Client: The target is a PIN domain-containing protein from Sphingobacteriaceae: MVFKRLFADSDVLLDLLLNRDPFHFYSEILIMECFKNDIVLNTSALIIANIYYLLSRQIGAKASRKKIADLIKAVKILPLEGDIVDIALASDFPDFEDAMQFFIAERYHCDAIITRNIKDYKHSTIPVLTAEQFLRKL

The starting design is a 70-residue minibinder: NDYLDELAKLSPAELRKEIKIFKKLKSMLENSDPDDPERKQKKMDTLDAFIKDFIAKLKKKEAEAKAAAQ

A model of the two together, with the target as the first chain:
């Protein structure tokens, strides 16, 4: 299987930004291997907003902005277009936000969604892998 | 128990990949210019512990496979 574009869910990115053992190691390796193999690692503007909210409560606004500024040097940010809301509402995904992430990933031709919570994406037509599962397939 | 359960299910070939992955990260961190040398060392120690654990798991699975073939 050839991977060219990945979509990283918030949990994978939070593992990195909050140094959550052991998962932050996999997030670090994921970023490194994507760069080395010319694989575009993407996330959504919606995820960035959610990450900032969660980070700012834990480490404050200044530190959170610094971490996000560093993150976006390595991770491309996909837009949240308004019609994604309509598409997600019409879908059979149980979680509305997860539906929005899936449809963003699909629109921008991501080959896989990378998340720790594979069950959240059971309705996905795109392969869903943990970071460690993806890395073992390289 | 999800991560540990998944780790317990890995084949010898998958464990070799896991070891290779973590050794790559270790090499990259060894060559980095640390802003915080104490934090870098703690990270290196943690990484070494995971590599050691993966190697132990691999040896156990290889021994089990050898015993089953006899």
């Amino acid at each position: 299987m050839v991977f060219k574009r990945l979509f990283a869910d918030s949990d994978v990115l939070l593992d990195l930004l909050l140094n959550r053992d052991p998962f932050h190691f996999y997030s670090e390796i994921l970023i490194m291997e994507c760069f080395k193999n010319d694989i575009v690692l993407n996330t959504s503007a919606l995820i960035i907003a959610n990450i900032y909210y969660l980070l700012s409560r834990q480490i404050g606004a200044k530190a959170s902005r610094k971490k996000i500024a560093d993150l976006i040097k390595a991770v491309k940010i996909l837009p949240l277009e308004g019609d994604i809301v309509d598409i997600a509402l019409a879908s059979d995904f149980p979680d509305f936000e997860d539906a929005m992430q899936f449809f963003i990933a699909e629109r921008y031709h991501c080959d896989a969604i990378i998340t720790r919570n594979i069950k959240d994406y059971k309705h996905s037509t795109i392969p869903v892998l943990t970071a460690e599962q993806f890395l073992r397939k390289l | 128990n999800d991560y540990l359960d998944e780790l317990a299910k890995l084949s010898p070939a998958e464990l070799r990949k896991e070891i290779k992955i973590f050794k790559k990260l270790k090499s990259m961190l060894e060559n980095s210019d640390p802003d915080d040398p104490e934090r870098k060392q703690k990270k290196m120690d943690t990484l070494d512990a995971f590599i050691k654990d993966f190697i132990a798991k691999l040896k156990k699975k290889e021994a089990e496979a050898k015993a089953a073939a006899q």

Consultant: Every structure and every change in binding discussed here is a prediction, not a measurement.

Client: The first trial puts Lys24Trp/Leu29Arg into the binder. Lys24 forms a salt bridge with target Glu33, close to the like charge of target Lys36; Leu29 has no consistent contact. If these were the only differences from the start, would binding remain the same?

Consultant: No, it is predicted to fall sharply, and the binder cannot be placed reliably. Losing the charge pair may contribute, but the two mutations cannot be separated. The starting design remains the running best.

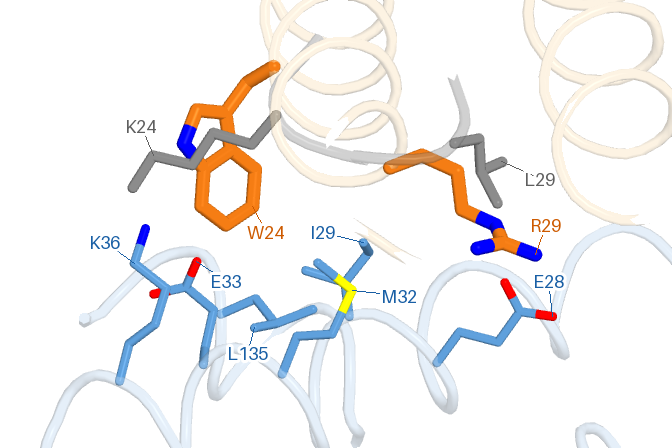
Lys24Trp/Leu29Arg near target Met32, Glu33 and Lys36, with old side chains in gray, new ones in orange and target residues in blue. In every panel, a dashed line is a polar contact in that particular model; the text counts only contacts that most of the models share.

Client: In Leu10Ile/Lys24Gln, the same lysine changes along with a loop leucine that rests against target Arg136. Is binding better afterwards, or not?

Consultant: It is predicted to be worse, so neither is kept. Ile10 only grazes the arginine, and Gln24 hydrogen-bonds to target Glu33. A neutral amide may be a weaker partner for glutamate, and isoleucine's different branching may loosen the loop contact.

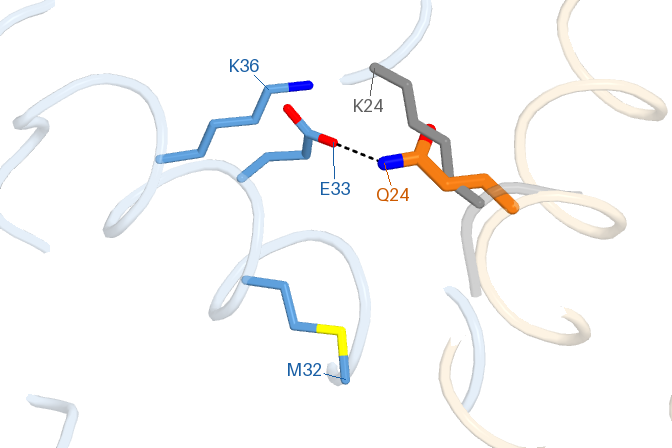
Lys24Gln beside target Met32, Glu33 and Lys36.

Client: Binder Ser27, in the second helix, has no regular partner on the target. Should Ser27Glu go into the affinity-maturation round?

Consultant: It is optional; predicted binding seems unaffected. Glu27 finds no partner either, which probably explains why the added charge matters little. The running best keeps serine.

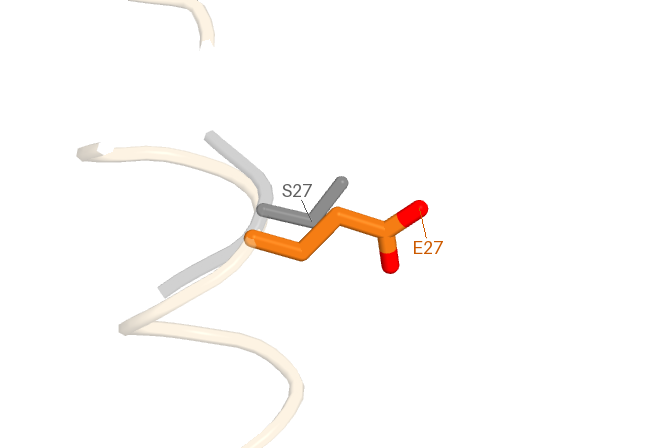
Ser27Glu, with no target residue near enough to draw.

Client: Met44Ile/Phe50Tyr alters the binder's third helix. Met44 makes no lasting contact, while Phe50 lies against target Pro22 and Phe25. How would you characterise the impact on the bound state?

Consultant: The modelled bound state is stabilised, and this becomes the running best. Tyr50 keeps an aromatic ring against the same two residues, and Ile44 stays out of the interface. The contacts don't explain the gain or show which mutation supplies it.

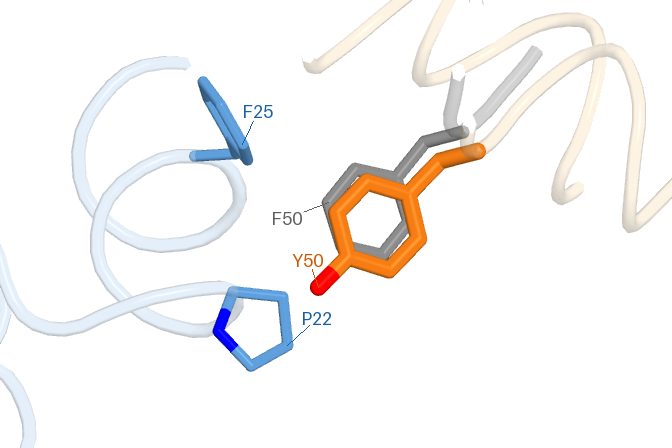
Phe50Tyr beside target Pro22 and Phe25.

Client: Binder Glu18 touches and hydrogen-bonds to target Tyr26 and forms a salt bridge with target Arg136. Binder Leu25 leans on target Phe25. If Glu18Leu/Leu25Arg were the only difference from the running best, would binding remain the same?

Consultant: No, a large decrease is predicted, with no dependable bound arrangement, and the pair is dropped. Leucine can make neither of glutamate's polar interactions, and arginine brings a long, charged chain to a largely nonpolar patch. Either could be responsible.

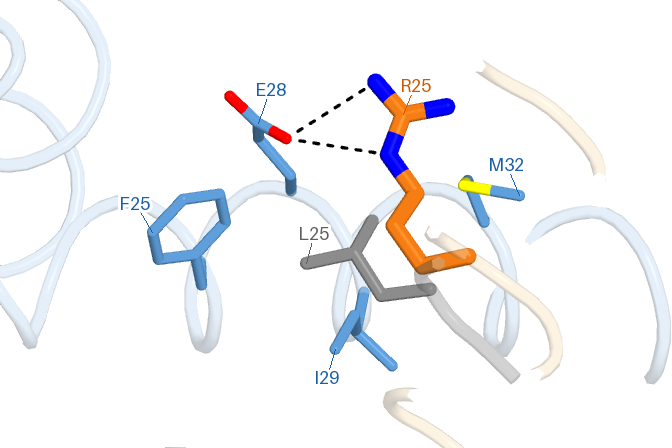
Leu25Arg among target Phe25, Glu28, Ile29 and Met32.

Client: Glu18Asn changes only that partner of target Tyr26 and Arg136. Is binding better after it, or not?

Consultant: It is computed to be much worse, so glutamate stays. Asn18 still hydrogen-bonds to target Tyr26, and now touches and hydrogen-bonds to target Glu132, while binder Ile21 also reaches the tyrosine. The link to target Arg136 is gone, however, which suggests that the new contacts cannot replace the salt bridge.

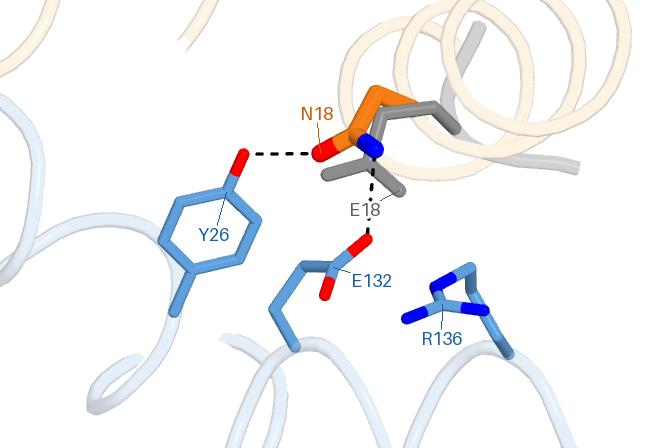
Glu18Asn with target Tyr26, Glu132 and Arg136.

Client: Glu18Asp/Lys43Leu changes that glutamate together with binder Lys43, which lies along target His24 and Phe25 and pairs with the charge of target Glu28. Should it go into the maturation round?

Consultant: No; it seems to undermine predicted binding severely, leaving no trustworthy placement. Aspartate keeps the charge but is one carbon shorter and may not reach its partners, while leucine cannot form lysine's salt bridge. The share of each is unknown.

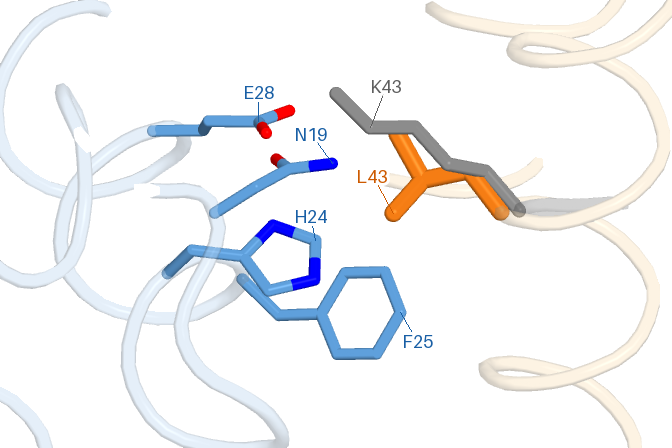
Lys43Leu laid onto the earlier design's pose, near target His24, Phe25 and Glu28.

Client: Ile21Tyr/Lys43Phe replaces the same lysine and binder Ile21, which nestles against target Ile29, Leu135 and Arg136. What is the impact on the bound state?

Consultant: It is strongly destabilised in the prediction, so the running best stands. The new contacts are too uncertain to describe. Tyrosine may be too bulky for isoleucine's place, and phenylalanine offers no charge to target Glu28.

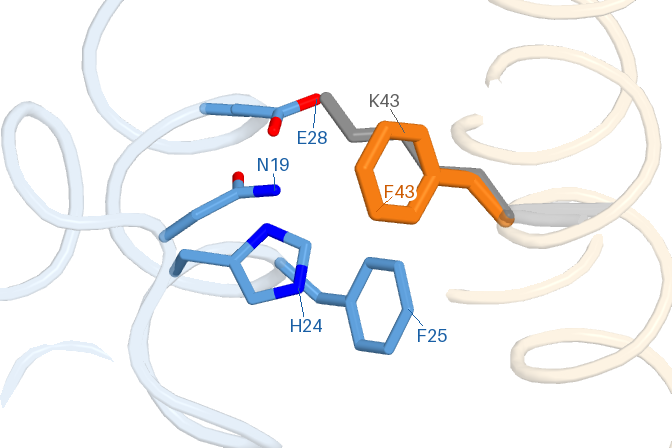
Lys43Phe superimposed on the earlier design's pose, with target Asn19, His24, Phe25 and Glu28.

Client: Binder Tyr3, in the first helix, contacts target Pro22, Phe23 and Tyr26, hydrogen-bonding to the last. Binder Leu25 touches target Phe25. With Tyr3Phe/Leu25His as the only difference, would binding remain the same?

Consultant: No, it is expected to drop steeply, and the pair is set aside. No clear binding geometry emerges. Phenylalanine lacks tyrosine's hydrogen-bonding hydroxyl, and histidine is more polar than leucine, but this trial cannot say which change matters.

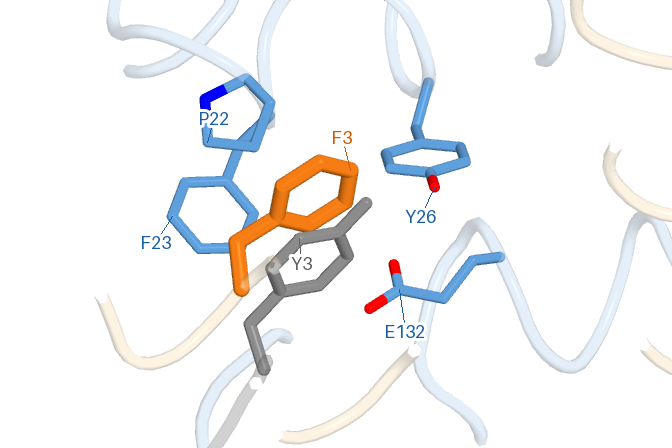
Tyr3Phe laid onto the earlier design's pose, beside target Pro22, Phe23, Tyr26 and Glu132.

Client: Glu18Ala trims the binder's link to target Tyr26 and Arg136 down to a methyl group. Is binding better, or not?

Consultant: Not better. It is predicted to be far worse, without a credible complex, and is discarded. Alanine's side chain supplies neither the hydrogen bond nor the charge. Together with the asparagine result, this points to Glu18 as an anchor.

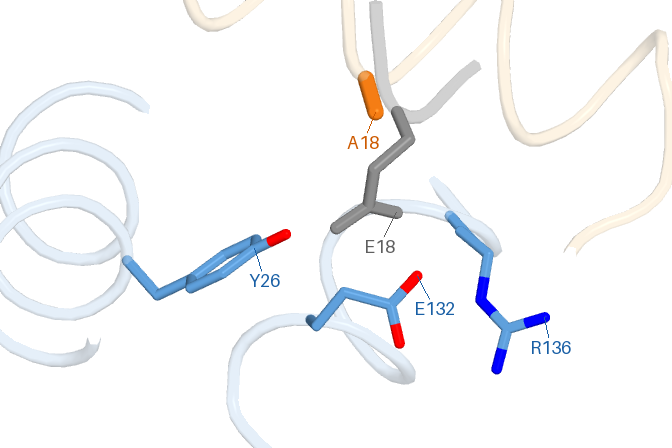
Glu18Ala facing target Tyr26, Glu132 and Arg136.

Client: Leu25Asp swaps the binder leucine next to target Phe25 for a short acid. Should it go into the maturation round?

Consultant: No; it seems to weaken computed binding greatly, and the binder's position becomes uncertain. Aspartate gives up nonpolar surface and would put a negative charge near target Glu28, so poorer packing and repulsion are both plausible causes.

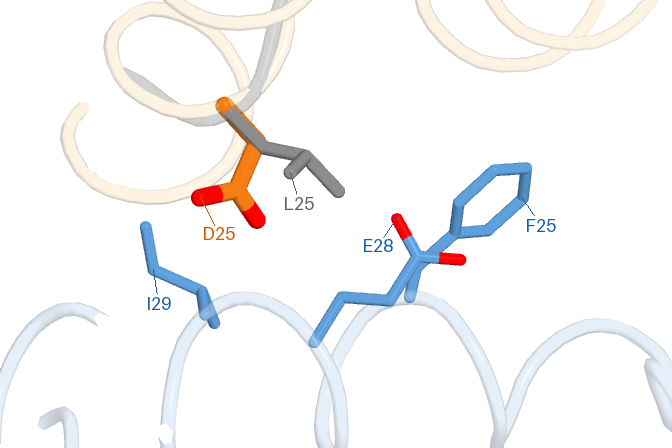
Leu25Asp overlaid on the earlier design's pose, near target Phe25, Glu28 and Ile29.

Client: Binder Met28, in the second helix, sits against target Met32. How would you characterise the impact of Met28Tyr on the bound state?

Consultant: The predicted bound state is stabilised, making this the running best. Tyr28 keeps the methionine contact and adds a hydrogen bond to target Glu33, while binder Leu25 gains contact with target Ile29 and Met32. Tyrosine probably suits this spot because its ring can cover a nonpolar side chain while its hydroxyl reaches the neighbouring acid.

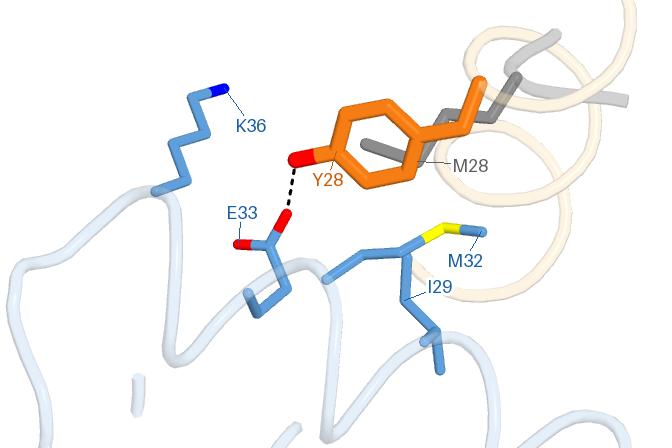
Met28Tyr beside target Ile29, Met32, Glu33 and Lys36.

Client: Binder Ile21 contacts target Ile29, Leu135 and Arg136, and binder Leu25 now contacts target Phe25, Glu28, Ile29 and Met32. If Ile21Leu/Leu25His were the only difference from the running best, would binding remain the same?

Consultant: No, it is predicted to increase, and both mutations are carried forward. Leu21 holds target Ile29 and Leu135 but leaves the arginine. His25 hydrogen-bonds to target Glu28 and rests on target Ile29, which binder Phe22 now reaches too. Elsewhere, binder Tyr50 loses target Phe25, and binder Lys24 sits near target Lys36 again.

Histidine may help by giving the target's acid a hydrogen-bond donor, though its effect is not isolated. Its earlier poor showing alongside Tyr3Phe now casts suspicion on the lost hydroxyl, but binder positions 21 and 28 also differ between those designs.

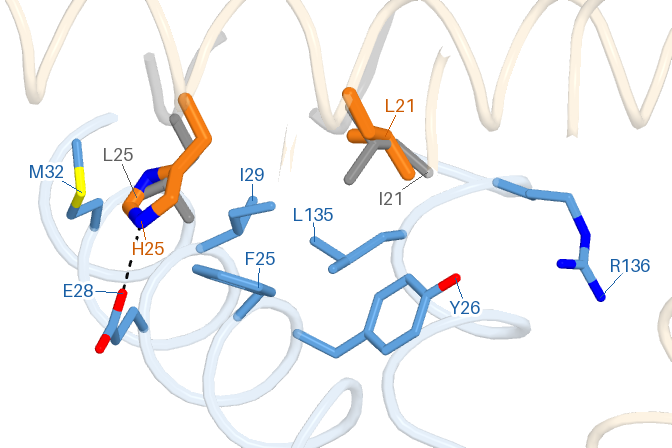
Ile21Leu/Leu25His with target residues including Phe25, Glu28, Ile29 and Leu135.

Client: Lys43Leu/Thr46Ser changes two binder residues that touch target Phe25, with the lysine also contacting target His24 and bridging to target Glu28. Is binding better afterwards, or not?

Consultant: It is far worse in the prediction, so both are left out. With no reliable structure, I can only infer that losing the salt bridge, threonine's methyl group or both weakens the third helix's hold.

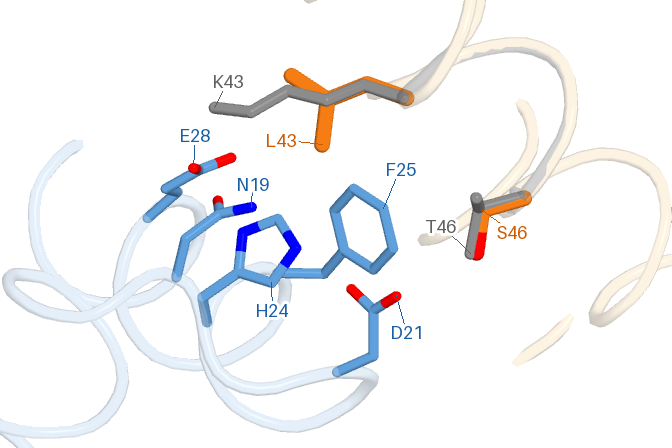
Lys43Leu/Thr46Ser laid onto the earlier design's pose, near target His24, Phe25 and Glu28.

Client: Leu21Tyr/Lys43Leu replaces that lysine and the binder leucine lying against target Ile29 and Leu135. Does it belong in the maturation round?

Consultant: No; it seems to damage modelled binding badly, and no convincing complex forms. Crowding by tyrosine and the missing charge are again plausible. Every variant lacking Lys43 so far fares poorly, but each carries a second mutation, so the evidence is circumstantial.

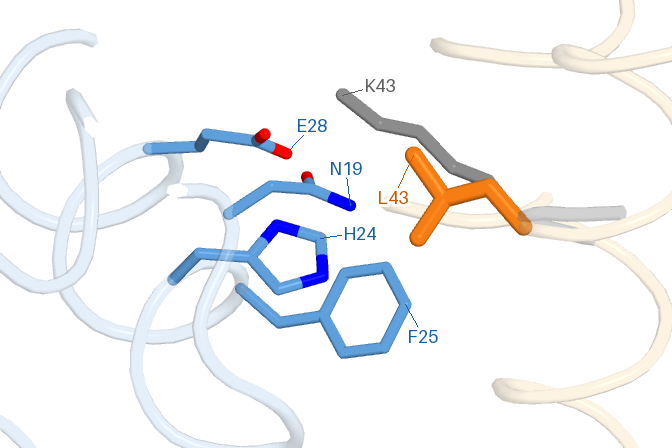
Lys43Leu placed on the earlier design's pose, with target Asn19, His24, Phe25 and Glu28.

Client: Binder Arg39 just brushes target Asn19, and binder Tyr50 rests on target Pro22. What does Arg39Trp/Tyr50Arg do to the bound state?

Consultant: The computed bound state is greatly destabilised, and the running best is unchanged. Trp39 and Arg50 keep those respective contacts, but binder Phe22 loses target Phe25. An aromatic ring may suit the proline better than a flexible, charged chain does, although the contacts hardly account for so large a loss.

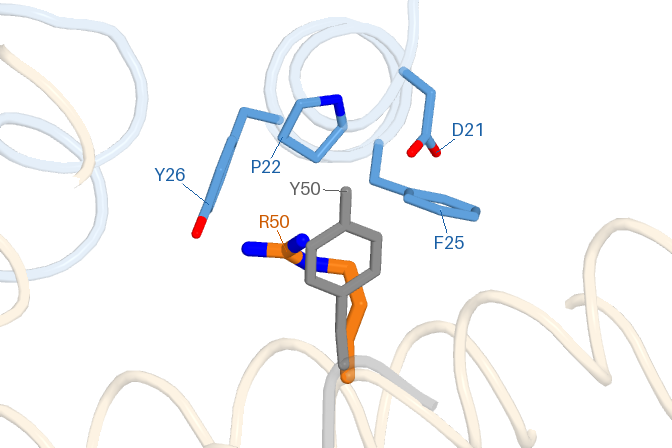
Tyr50Arg beside target Asp21, Pro22, Phe25 and Tyr26.

Client: Leu10Gln/Arg39Ser changes the same arginine and the binder's loop leucine on target Arg136. With only that difference, would binding remain the same?

Consultant: No, a large decrease is expected, so neither is adopted. Gln10 only skims target Arg136, and Ser39 has no stable contact. Binder Tyr3 loses its hydrogen bond to target Tyr26 and its contact with target Glu132, and binder Lys17 loses its hydrogen bond to the backbone of target Arg136.

Binder Asn1 and Leu4 now touch target Pro22, and binder Glu14 gains a salt bridge to target Arg136, apparently without compensating. Leu10 may help position this end of the binder.

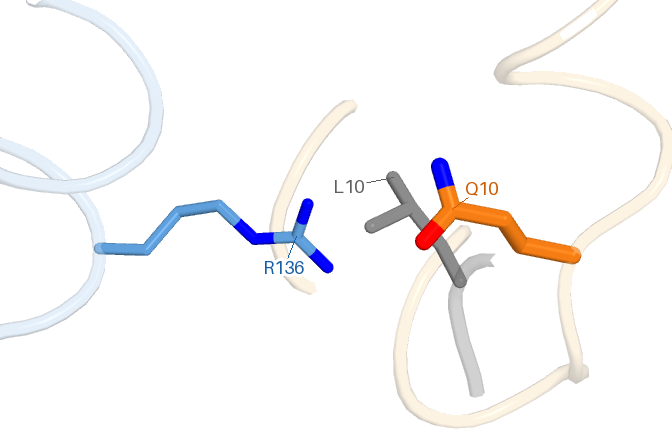
Leu10Gln next to target Arg136.

Client: Binder Lys42, in the third helix, makes no persistent contact with the target. Is binding better after Lys42Arg, or not?

Consultant: Not better; it is predicted to be about the same, and lysine stays. Arg42 also sits outside the interface and keeps the positive charge, so the target probably encounters little difference.

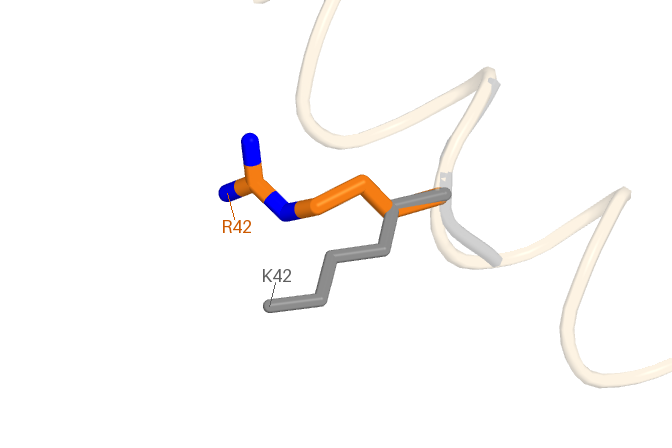
Lys42Arg, with no target residue close enough to show.

Client: Binder Leu10 and Lys17 both lie against target Arg136, and the lysine hydrogen-bonds to its backbone. Should Leu10Ala/Lys17Glu go into the maturation round?

Consultant: No; it seems to cut predicted binding sharply. Neither new residue keeps a consistent contact, and binder Tyr3 loses target Glu132. Alanine is probably too short to reach, and a charged glutamate side chain cannot donate lysine's hydrogen bond. An acid near the target's arginine is evidently no guarantee of a salt bridge.

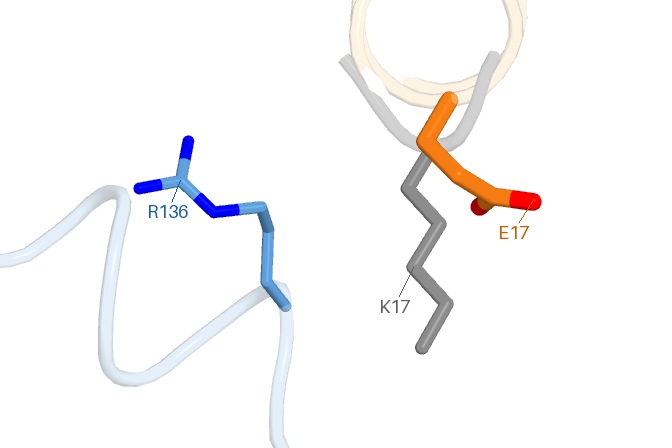
Lys17Glu next to target Arg136.

Client: Which design comes out best overall?

Consultant: The one carrying Ile21Leu/Leu25His/Met28Tyr/Met44Ile/Phe50Tyr. It is predicted to bind far better than the start, with a confidently modelled interface. Its sequence is: NDYLDELAKLSPAELRKEIKLFKKHKSYLENSDPDDPERKQKKIDTLDAYIKDFIAKLKKKEAEAKAAAQ

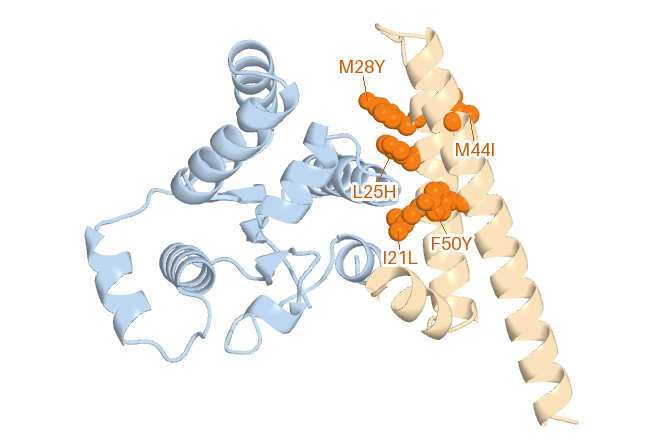
The whole final complex, with the target in pale blue, the binder in pale orange and side chains that differ from the start as orange spheres.

Client: So what does this target want from a binder?

Consultant: The predictions favor a nonpolar centre bordered by well-matched polar partners. The clearest requirement is glutamate at binder position 18, joining target Tyr26 and Arg136. Binder Leu10, Glu14 and Lys17 surround that arginine, and in the final model binder Glu6 forms a salt bridge with it too.

In the centre, they favor an aliphatic residue at binder position 21 against target Ile29 and Leu135, with binder Phe22, Thr46 and Leu47 around target Phe25. Aromatic rings at binder positions 3 and 50 cover target Pro22, with Tyr3 also hydrogen-bonding to target Tyr26.

Near the target's acids, they favor donors and positive charges: binder His25 and Lys43 for target Glu28, and binder Lys24 for target Glu33. Binder Tyr28, against target Met32, is the only gain traced to a single mutation, although its hydrogen bond is absent from the final model.

The predictions argue against losing the charge at binder position 18 or putting aspartate at 25. Less directly, since the evidence comes from paired mutations, they disfavor tyrosine at 21, arginine at 25 or 50, and replacing binder Tyr3, Leu10, Lys17, Lys24 or Lys43. The swaps at binder positions 27 and 42, outside the interface, leave predicted binding about where it is.